Our starting design is an antibody Fv, modeled with its heavy-chain CDR3 and light-chain loops lying across the strands of OcyC11, a venom toxin from Opisthacanthus cayaporum.

Here is the target: NIPGTCRTHTGIILLSGEEWKDPNHCSTYRCSIFDGEAELEGVTCAAYHVPPHCRLVSAANELYPQCCPTVICSDKSR

And here is the starting Fv: VH: QVQLVQSGAEVKKPGASVKVSCKASGYTFTTYFINWMRQAPGQGLEWMGWINPKTGTTKYADKFQGRVTFTLDTSISTAYMELSRLRSDDTAVYYCARGVGFATPWDYWGQGTLVTVSS VL: DVVMTQSPLSLPVTLGQPASISCRSSQSLQLPGVSASLHWYLQKPGQSPQLLIYKASNRASGVPDRFSGSGSGTDFTLKISRVEAEDVGVYYCMQTHHYPQTFGQGTKLEIK

Folding the sequences together gives this model.
């Protein structure tokens, strides 16, 4: 409820321009002032199409974007 | 009155580089990210990345990583986009646009700069 | 990359009649604590795109109230309650939820 600030879904208060990286969703948030109003914005990892010969591998205990999954494929298997 | 004015049209050969400028006026330049997009003739829009004039940090779309560079001259409120190793499929109108953050909408756009790449 | 699919791609409309444009994303645009990061732009003939709707349902400053947006998750809609001559152009949806930001293919609205 503080004017000019954003509140995250976990209760953290951000000033304009401040960024918070959510360890639970591998996402990052930023507070901005748009047309006089505080606006919380966020981005997260892209969804991946995982072919049958591939798997997703995540980096545990990292923050966005290092926590985003990577696709690792076996090029020998069919 | 907020305005983004881009440099003029360019004709380039494959393999060359192009540098497009985007001069901002009517607002505090460092308070908005500058995004770069392009639109091939008769096609839709494609995001290339952004630069934050306050910090100088950049984000490039993976497709352009290694070929595009965003720079600034904050003393004249101007952003630049340089695209190297041009190919014929880089022919497009290039736009700059401002956004208050890294994931917010872009409320003002430049007029566009046609870059033509032909042999 | 998140694929944004618009329907229809061509939309002829009689003046004064309603119009509706669909935008579907290849994955959810929901993130805890923020509205869907889905925006609508209009590119009038010979002009740069202009912002119409941001975060699915908010009209940008100066946009007439005959424009409205709705939707969540993967399905979003732009509606024009009464089409006017100045509404002609190509409408794009755009998502800013994942890098790279991506646009739909565009919907060309024409008066007929």
């Amino acid at each position: 409820n503080i004017p000019g600030t954003c509140r995250t879904h976990t209760g953290i208060i951000l000033l304009s321009g401040e960024e918070w990286k959510d360890p639970n969703h591998c996402s990052t948030y930023r507070c901005s002032i748009f047309d006089g109003e505080a606006e919380l914005e966020g981005v997260t990892c892209a969804a991946y199409h995982v072919p049958p010969h591939c798997r997703l591998v995540s980096a545990a205990n990292e923050l966005y974007p290092q926590c985003c999954p990577t696709v690792i494929c076996s090029d020998k298997s069919r | 009155q907020v305005q983004l004015v881009q440099s003029g049209a360019e004709v380039k050969k494959p393999g060359a580089s192009v540098k497009v400028s985007c001069k901002a006026s009517g607002y505090t330049f460092t308070t908005y990210f500058i995004n770069w997009m392009r639109q091939a003739p008769g096609q839709g829009l494609e995001w290339m990345g952004w630069i934050n004039p306050k910090t100088g940090t950049t984000k490039y779309a993976d497709k352009f990583q290694g070929r595009v560079t965003f720079t600034l001259d904050t003393s004249i409120s101007t952003a630049y986009m340089e695209l190297s190793r041009l190919r014929s499929d880089d022919t497009a109108v290039y736009y700059c646009a401002r956004g208050v953050g890294f994931a917010t909408p872009w409320d003002y756009w430049g007029q566009g700069t046609l870059v033509t790449v032909s042999s | 990359d998140v694929v944004m699919t618009q329907s229809p791609l061509s939309l002829p409309v009689t003046l004064g009649q309603p119009a509706s444009i669909s935008c579907r994303s290849s994955q959810s645009l929901q993130l805890p604590g923020v509205s869907a990061s889905l925006h609508w732009y209009l590119q009038k003939p010979g002009q740069s795109p202009q912002l119409l709707i941001y975060k699915a349902s908010n009209r940008a400053s100066g946009v007439p109230d005959r424009f409205s947006g709705s939707g969540s998750g993967t399905d979003f809609t732009l509606k024009i309650s009464r089409v006017e001559a100045e509404d002609v152009g190509v409408y794009y949806c755009m998502q800013t939820h994942h890098y790279p930001q991506t646009f739909g293919q565009g919907t060309k609205l024409e008066i007929k």

All structures and binding effects are computed estimates, and none has been tested experimentally. Antibody residues carry H: or L: for the heavy or light chain, target residues have no prefix, and numbering is sequential along each chain.

At the center, H:F102 rests on T28 to R30 and E41 to V43, and joins H:A103 and H:T104 in backbone hydrogen bonds to E41. Nearby, L:L31 and L:V34 cover Y29, and L:K55 forms a salt bridge with E39. On one flank, H:V100 and L:Y54 meet F34; on the other, light-chain CDR3 follows V43 to C45.

We begin with L:Y99→I, which is expected to reduce affinity. The tyrosine, in light-chain CDR3, lies against V43, whereas isoleucine loses that contact and only grazes Y64. A shorter, branched side chain probably cannot cover the same surface. The starting design remains the running best.

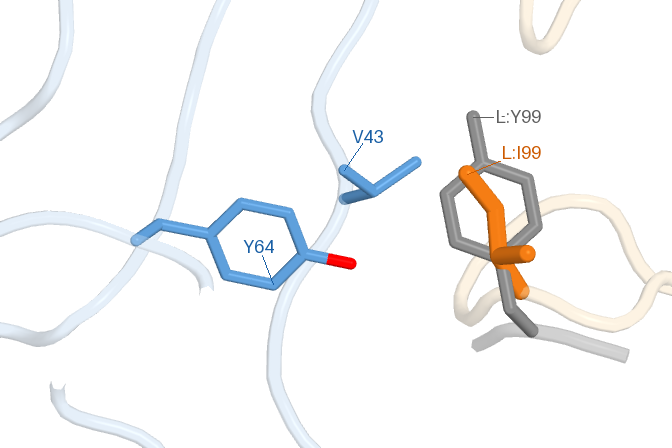
L:Y99→I beside V43 and Y64, with the old side chain gray, the new one orange and target residues blue. Here and below, any dashes link polar atoms that lie close in one sampled model; the text goes by what most predictions agree on, which may be fewer bonds.

With L:G33→V/L:Y54→H, predicted binding is about the same. In CDR1, valine settles against T8 and H9, where glycine only brushed H9 and L40. The framework histidine still meets F34 and adds a hydrogen bond to E39. Losses elsewhere, including H:F33 against R30, may cancel these gains, and neither mutation is kept.

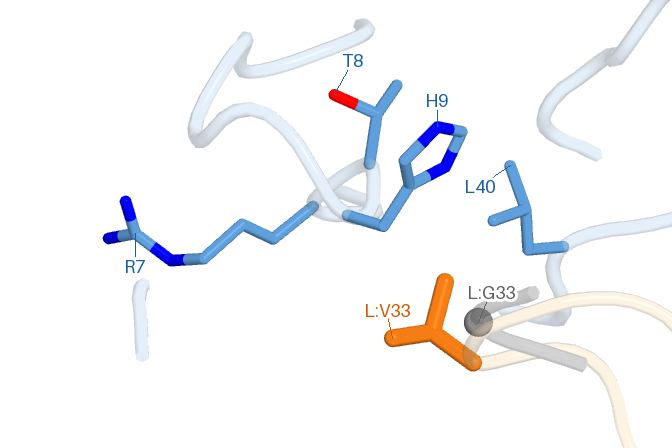
L:G33→V with R7, T8, H9 and L40.

The mutant H:A103→H/L:Q27→M is predicted to destabilize the complex severely. The alanine sits against E41, and the glutamine hydrogen-bonds to the backbone of A47. The mutant cannot be placed reliably, so we have no new contacts to inspect. Histidine may crowd the center, and methionine lacks glutamine's polar amide, but we cannot separate their effects.

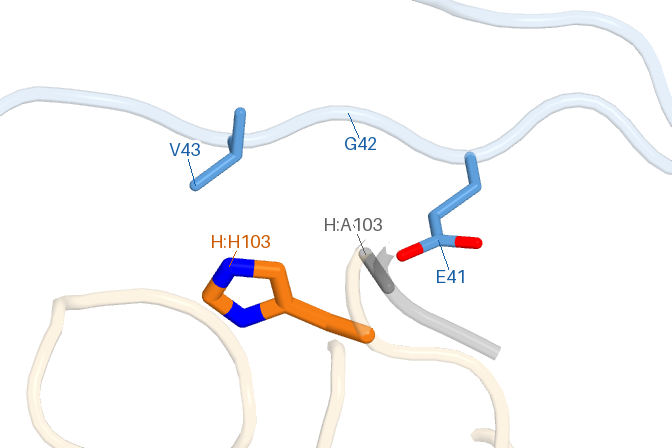
H:A103→H with E41, G42 and V43.

For L:Y99→K, predicted binding is far weaker, and no dependable binding arrangement emerges. A flexible, charged lysine is plausibly a poor substitute for an aromatic ring against hydrophobic V43.

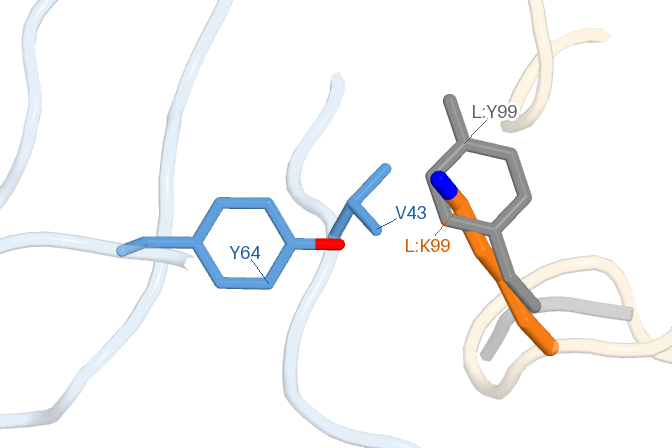
L:Y99→K with V43 and Y64.

Still on the starting design, H:V100→A is expected to enhance affinity slightly. This CDR3 residue keeps its backbone hydrogen bond to R30 and its contact with F34, while letting go of S32. The contacts alone do not explain the gain, though a smaller side chain may let the loop settle more easily. This becomes the running best.

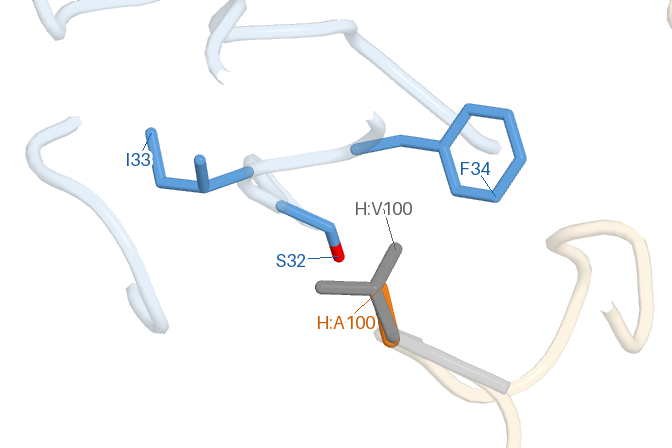
H:V100→A with S32, I33 and F34.

Next comes H:Y32→V/L:Y99→V, expected to reduce affinity greatly. The heavy-chain CDR1 tyrosine only skims I33, while the light-chain tyrosine covers V43; with both replaced, the Fv's placement is uncertain. The earlier substitutions make L:Y99 the natural suspect, although H:Y32 could matter too. We keep neither mutation.

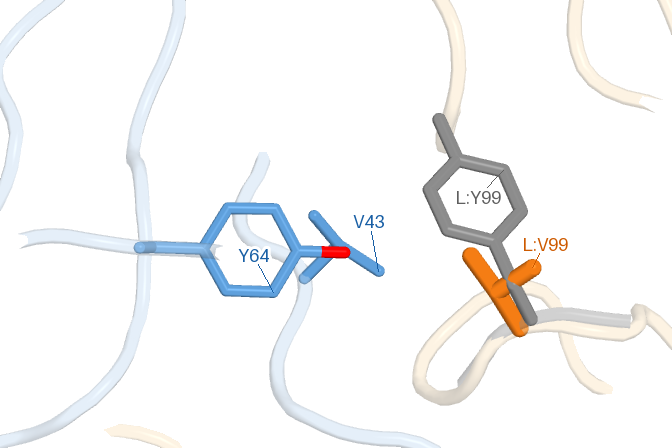
L:Y99→V with V43 and Y64.

The pair H:A100→M/L:Y54→M makes predicted binding much weaker. H:M100 retains the backbone bond to R30 but shifts from F34 to I33. Although L:M54 still touches F34, both H:P105 and H:D107 lose it, and H:F33 leaves R30. The longer side chain at H:100 may displace the loop, but the loss of the tyrosine could contribute. The running best stands.

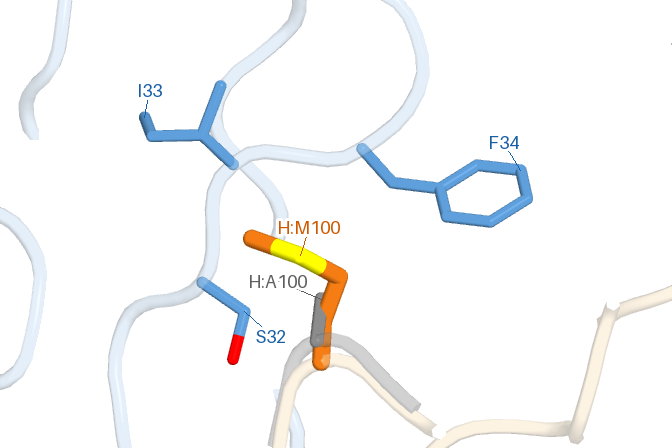
H:A100→M with S32, I33 and F34.

Now take L:Y54→I/L:H97→M, which leaves expected affinity essentially unchanged. Isoleucine takes over the contact with F34, and methionine preserves both the packing and the backbone-to-backbone hydrogen bond at T44. That bond needs no particular side chain, which may explain the tolerance at L:97. Neither mutation goes forward.

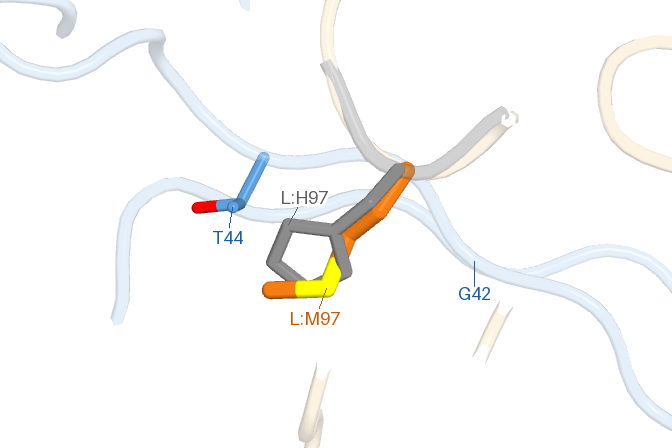
L:H97→M with G42 and T44.

Together, H:T104→S/L:H98→F are predicted to stabilize the complex. Serine keeps the backbone bond to E41 and trades threonine's packing for a further hydrogen bond to that glutamate. Phenylalanine gives up histidine's bond to the C45 backbone, but extends its packing from A46 across T44 and C45. Either the polar fit or the broader nonpolar cover could be responsible, and both mutations enter the running best.

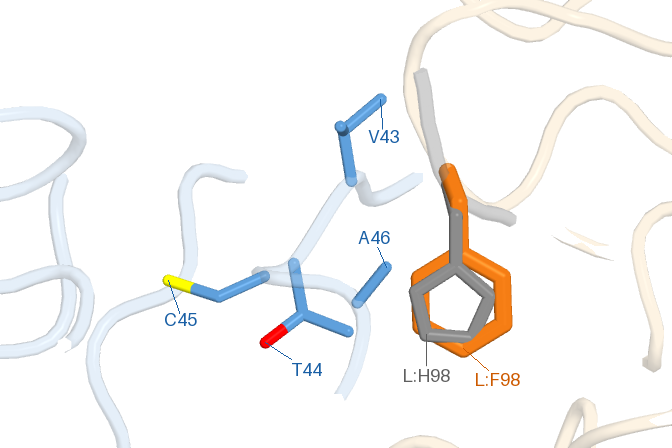
L:H98→F with V43, T44, C45 and A46.

On adding H:T57→E/L:H97→L, predicted binding is slightly stronger. Neither residue at H:57, in CDR2, touches the target consistently, and leucine meets T44 just as histidine does. Elsewhere, L:K55 recovers a hydrogen bond to the L40 backbone that was lost in the previous step. The mutated residues' own contacts offer no clear explanation, but we carry both forward.

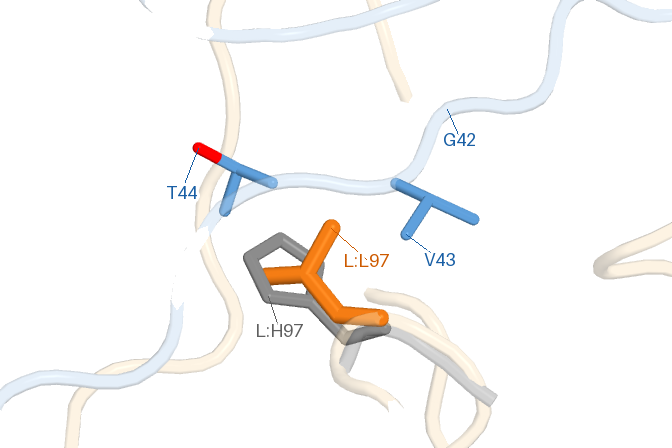
L:H97→L with G42, V43 and T44.

The mutation L:Q27→F has little effect on predicted stability. Glutamine lies against A46 and A47 and bonds to the backbone of A47; phenylalanine loses that bond and rests on A47 and H49. This looks like an even exchange of polar for nonpolar contact, and glutamine stays.

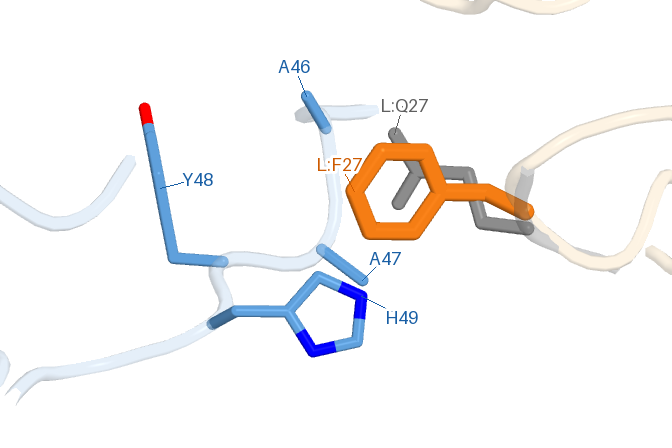
L:Q27→F with A46, A47, Y48 and H49.

With L:A36→P, expected affinity holds about level. Neither side chain makes lasting contact with the target, and CDR1 apparently accommodates proline's rigidity here. The running best keeps alanine.

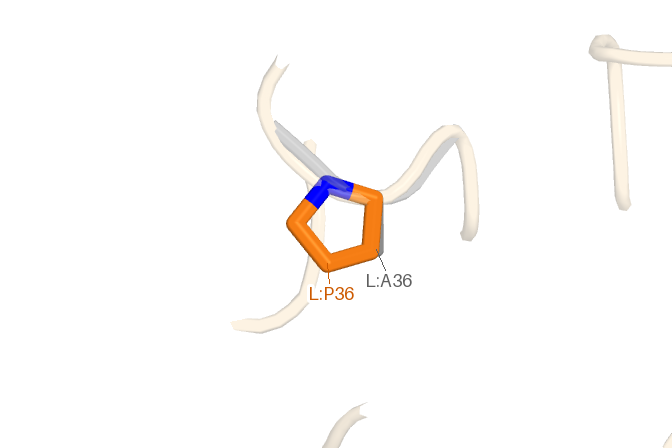
L:A36→P, with no target residue near enough to be drawn.

For L:F98→V, predicted binding is much the same. Valine touches T44, C45 and A46, as phenylalanine does, suggesting that this patch accepts nonpolar cover without needing an aromatic ring. Phenylalanine is retained.

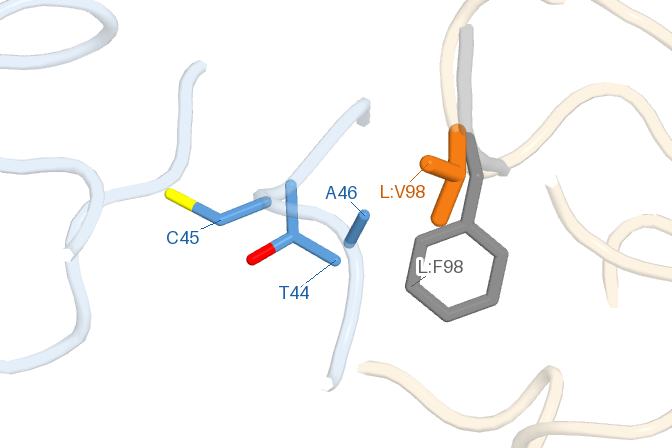
L:F98→V with T44, C45 and A46.

The mutant H:A100→V/L:L97→H, which restores two starting residues, is predicted to destabilize the complex. Valine spreads over S32, I33 and F34, but the backbone bond to R30 disappears. Histidine keeps the backbone bond to T44 and adds a bond to the G42 backbone, while losing its packing on T44. Meanwhile, central H:F102 loses E19 and Y29. This fits the earlier preference for alanine at H:100, though either reversal may contribute, and neither is kept.

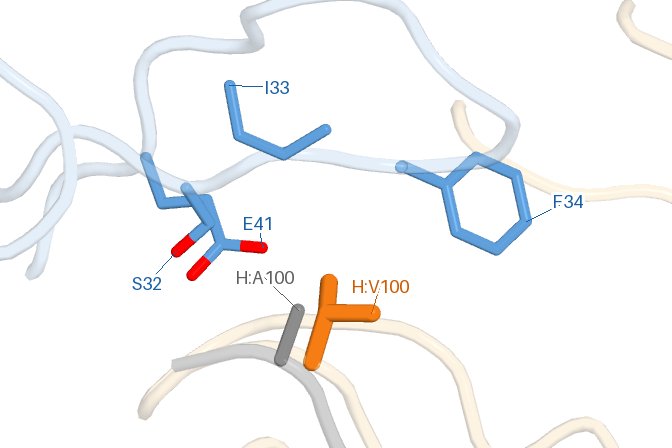
H:A100→V with S32, I33, F34 and E41.

The best design overall therefore carries H:T57→E/H:V100→A/H:T104→S/L:H97→L/L:H98→F, and its predicted binding is far stronger than that of the starting Fv, with a confidently modeled interface.

Here is its sequence: VH: QVQLVQSGAEVKKPGASVKVSCKASGYTFTTYFINWMRQAPGQGLEWMGWINPKTGETKYADKFQGRVTFTLDTSISTAYMELSRLRSDDTAVYYCARGAGFASPWDYWGQGTLVTVSS VL: DVVMTQSPLSLPVTLGQPASISCRSSQSLQLPGVSASLHWYLQKPGQSPQLLIYKASNRASGVPDRFSGSGSGTDFTLKISRVEAEDVGVYYCMQTLFYPQTFGQGTKLEIK

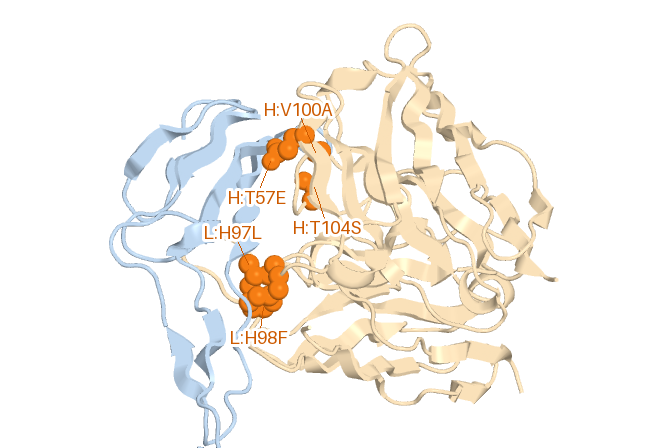
The whole final complex, with the target pale blue, the binder pale orange and side chains that differ from the start as orange spheres.

So what does this target want from a binder? The predictions favor a heavy-chain CDR3 with small residues around aromatic H:F102: alanine at H:100, bonding through its backbone to R30, and alanine and serine at H:103 and H:104, engaging E41. The light chain supports this with nonpolar L:L31 and L:V34 on Y29 and positive L:K55 opposite E39, although these, like H:F102, are never varied here.

Along V43 to A46, the predictions favor tyrosine at L:99, a nonpolar residue such as phenylalanine or valine at L:98, and leucine at L:97 with its backbone paired to T44. The gains involving H:104, L:97 and L:98 come from paired mutations, so their individual shares are uncertain. L:27 and L:36 show some latitude. What the models advise against is replacing L:Y99 with an aliphatic or positively charged side chain and, more tentatively, adding bulk at H:100 or H:103.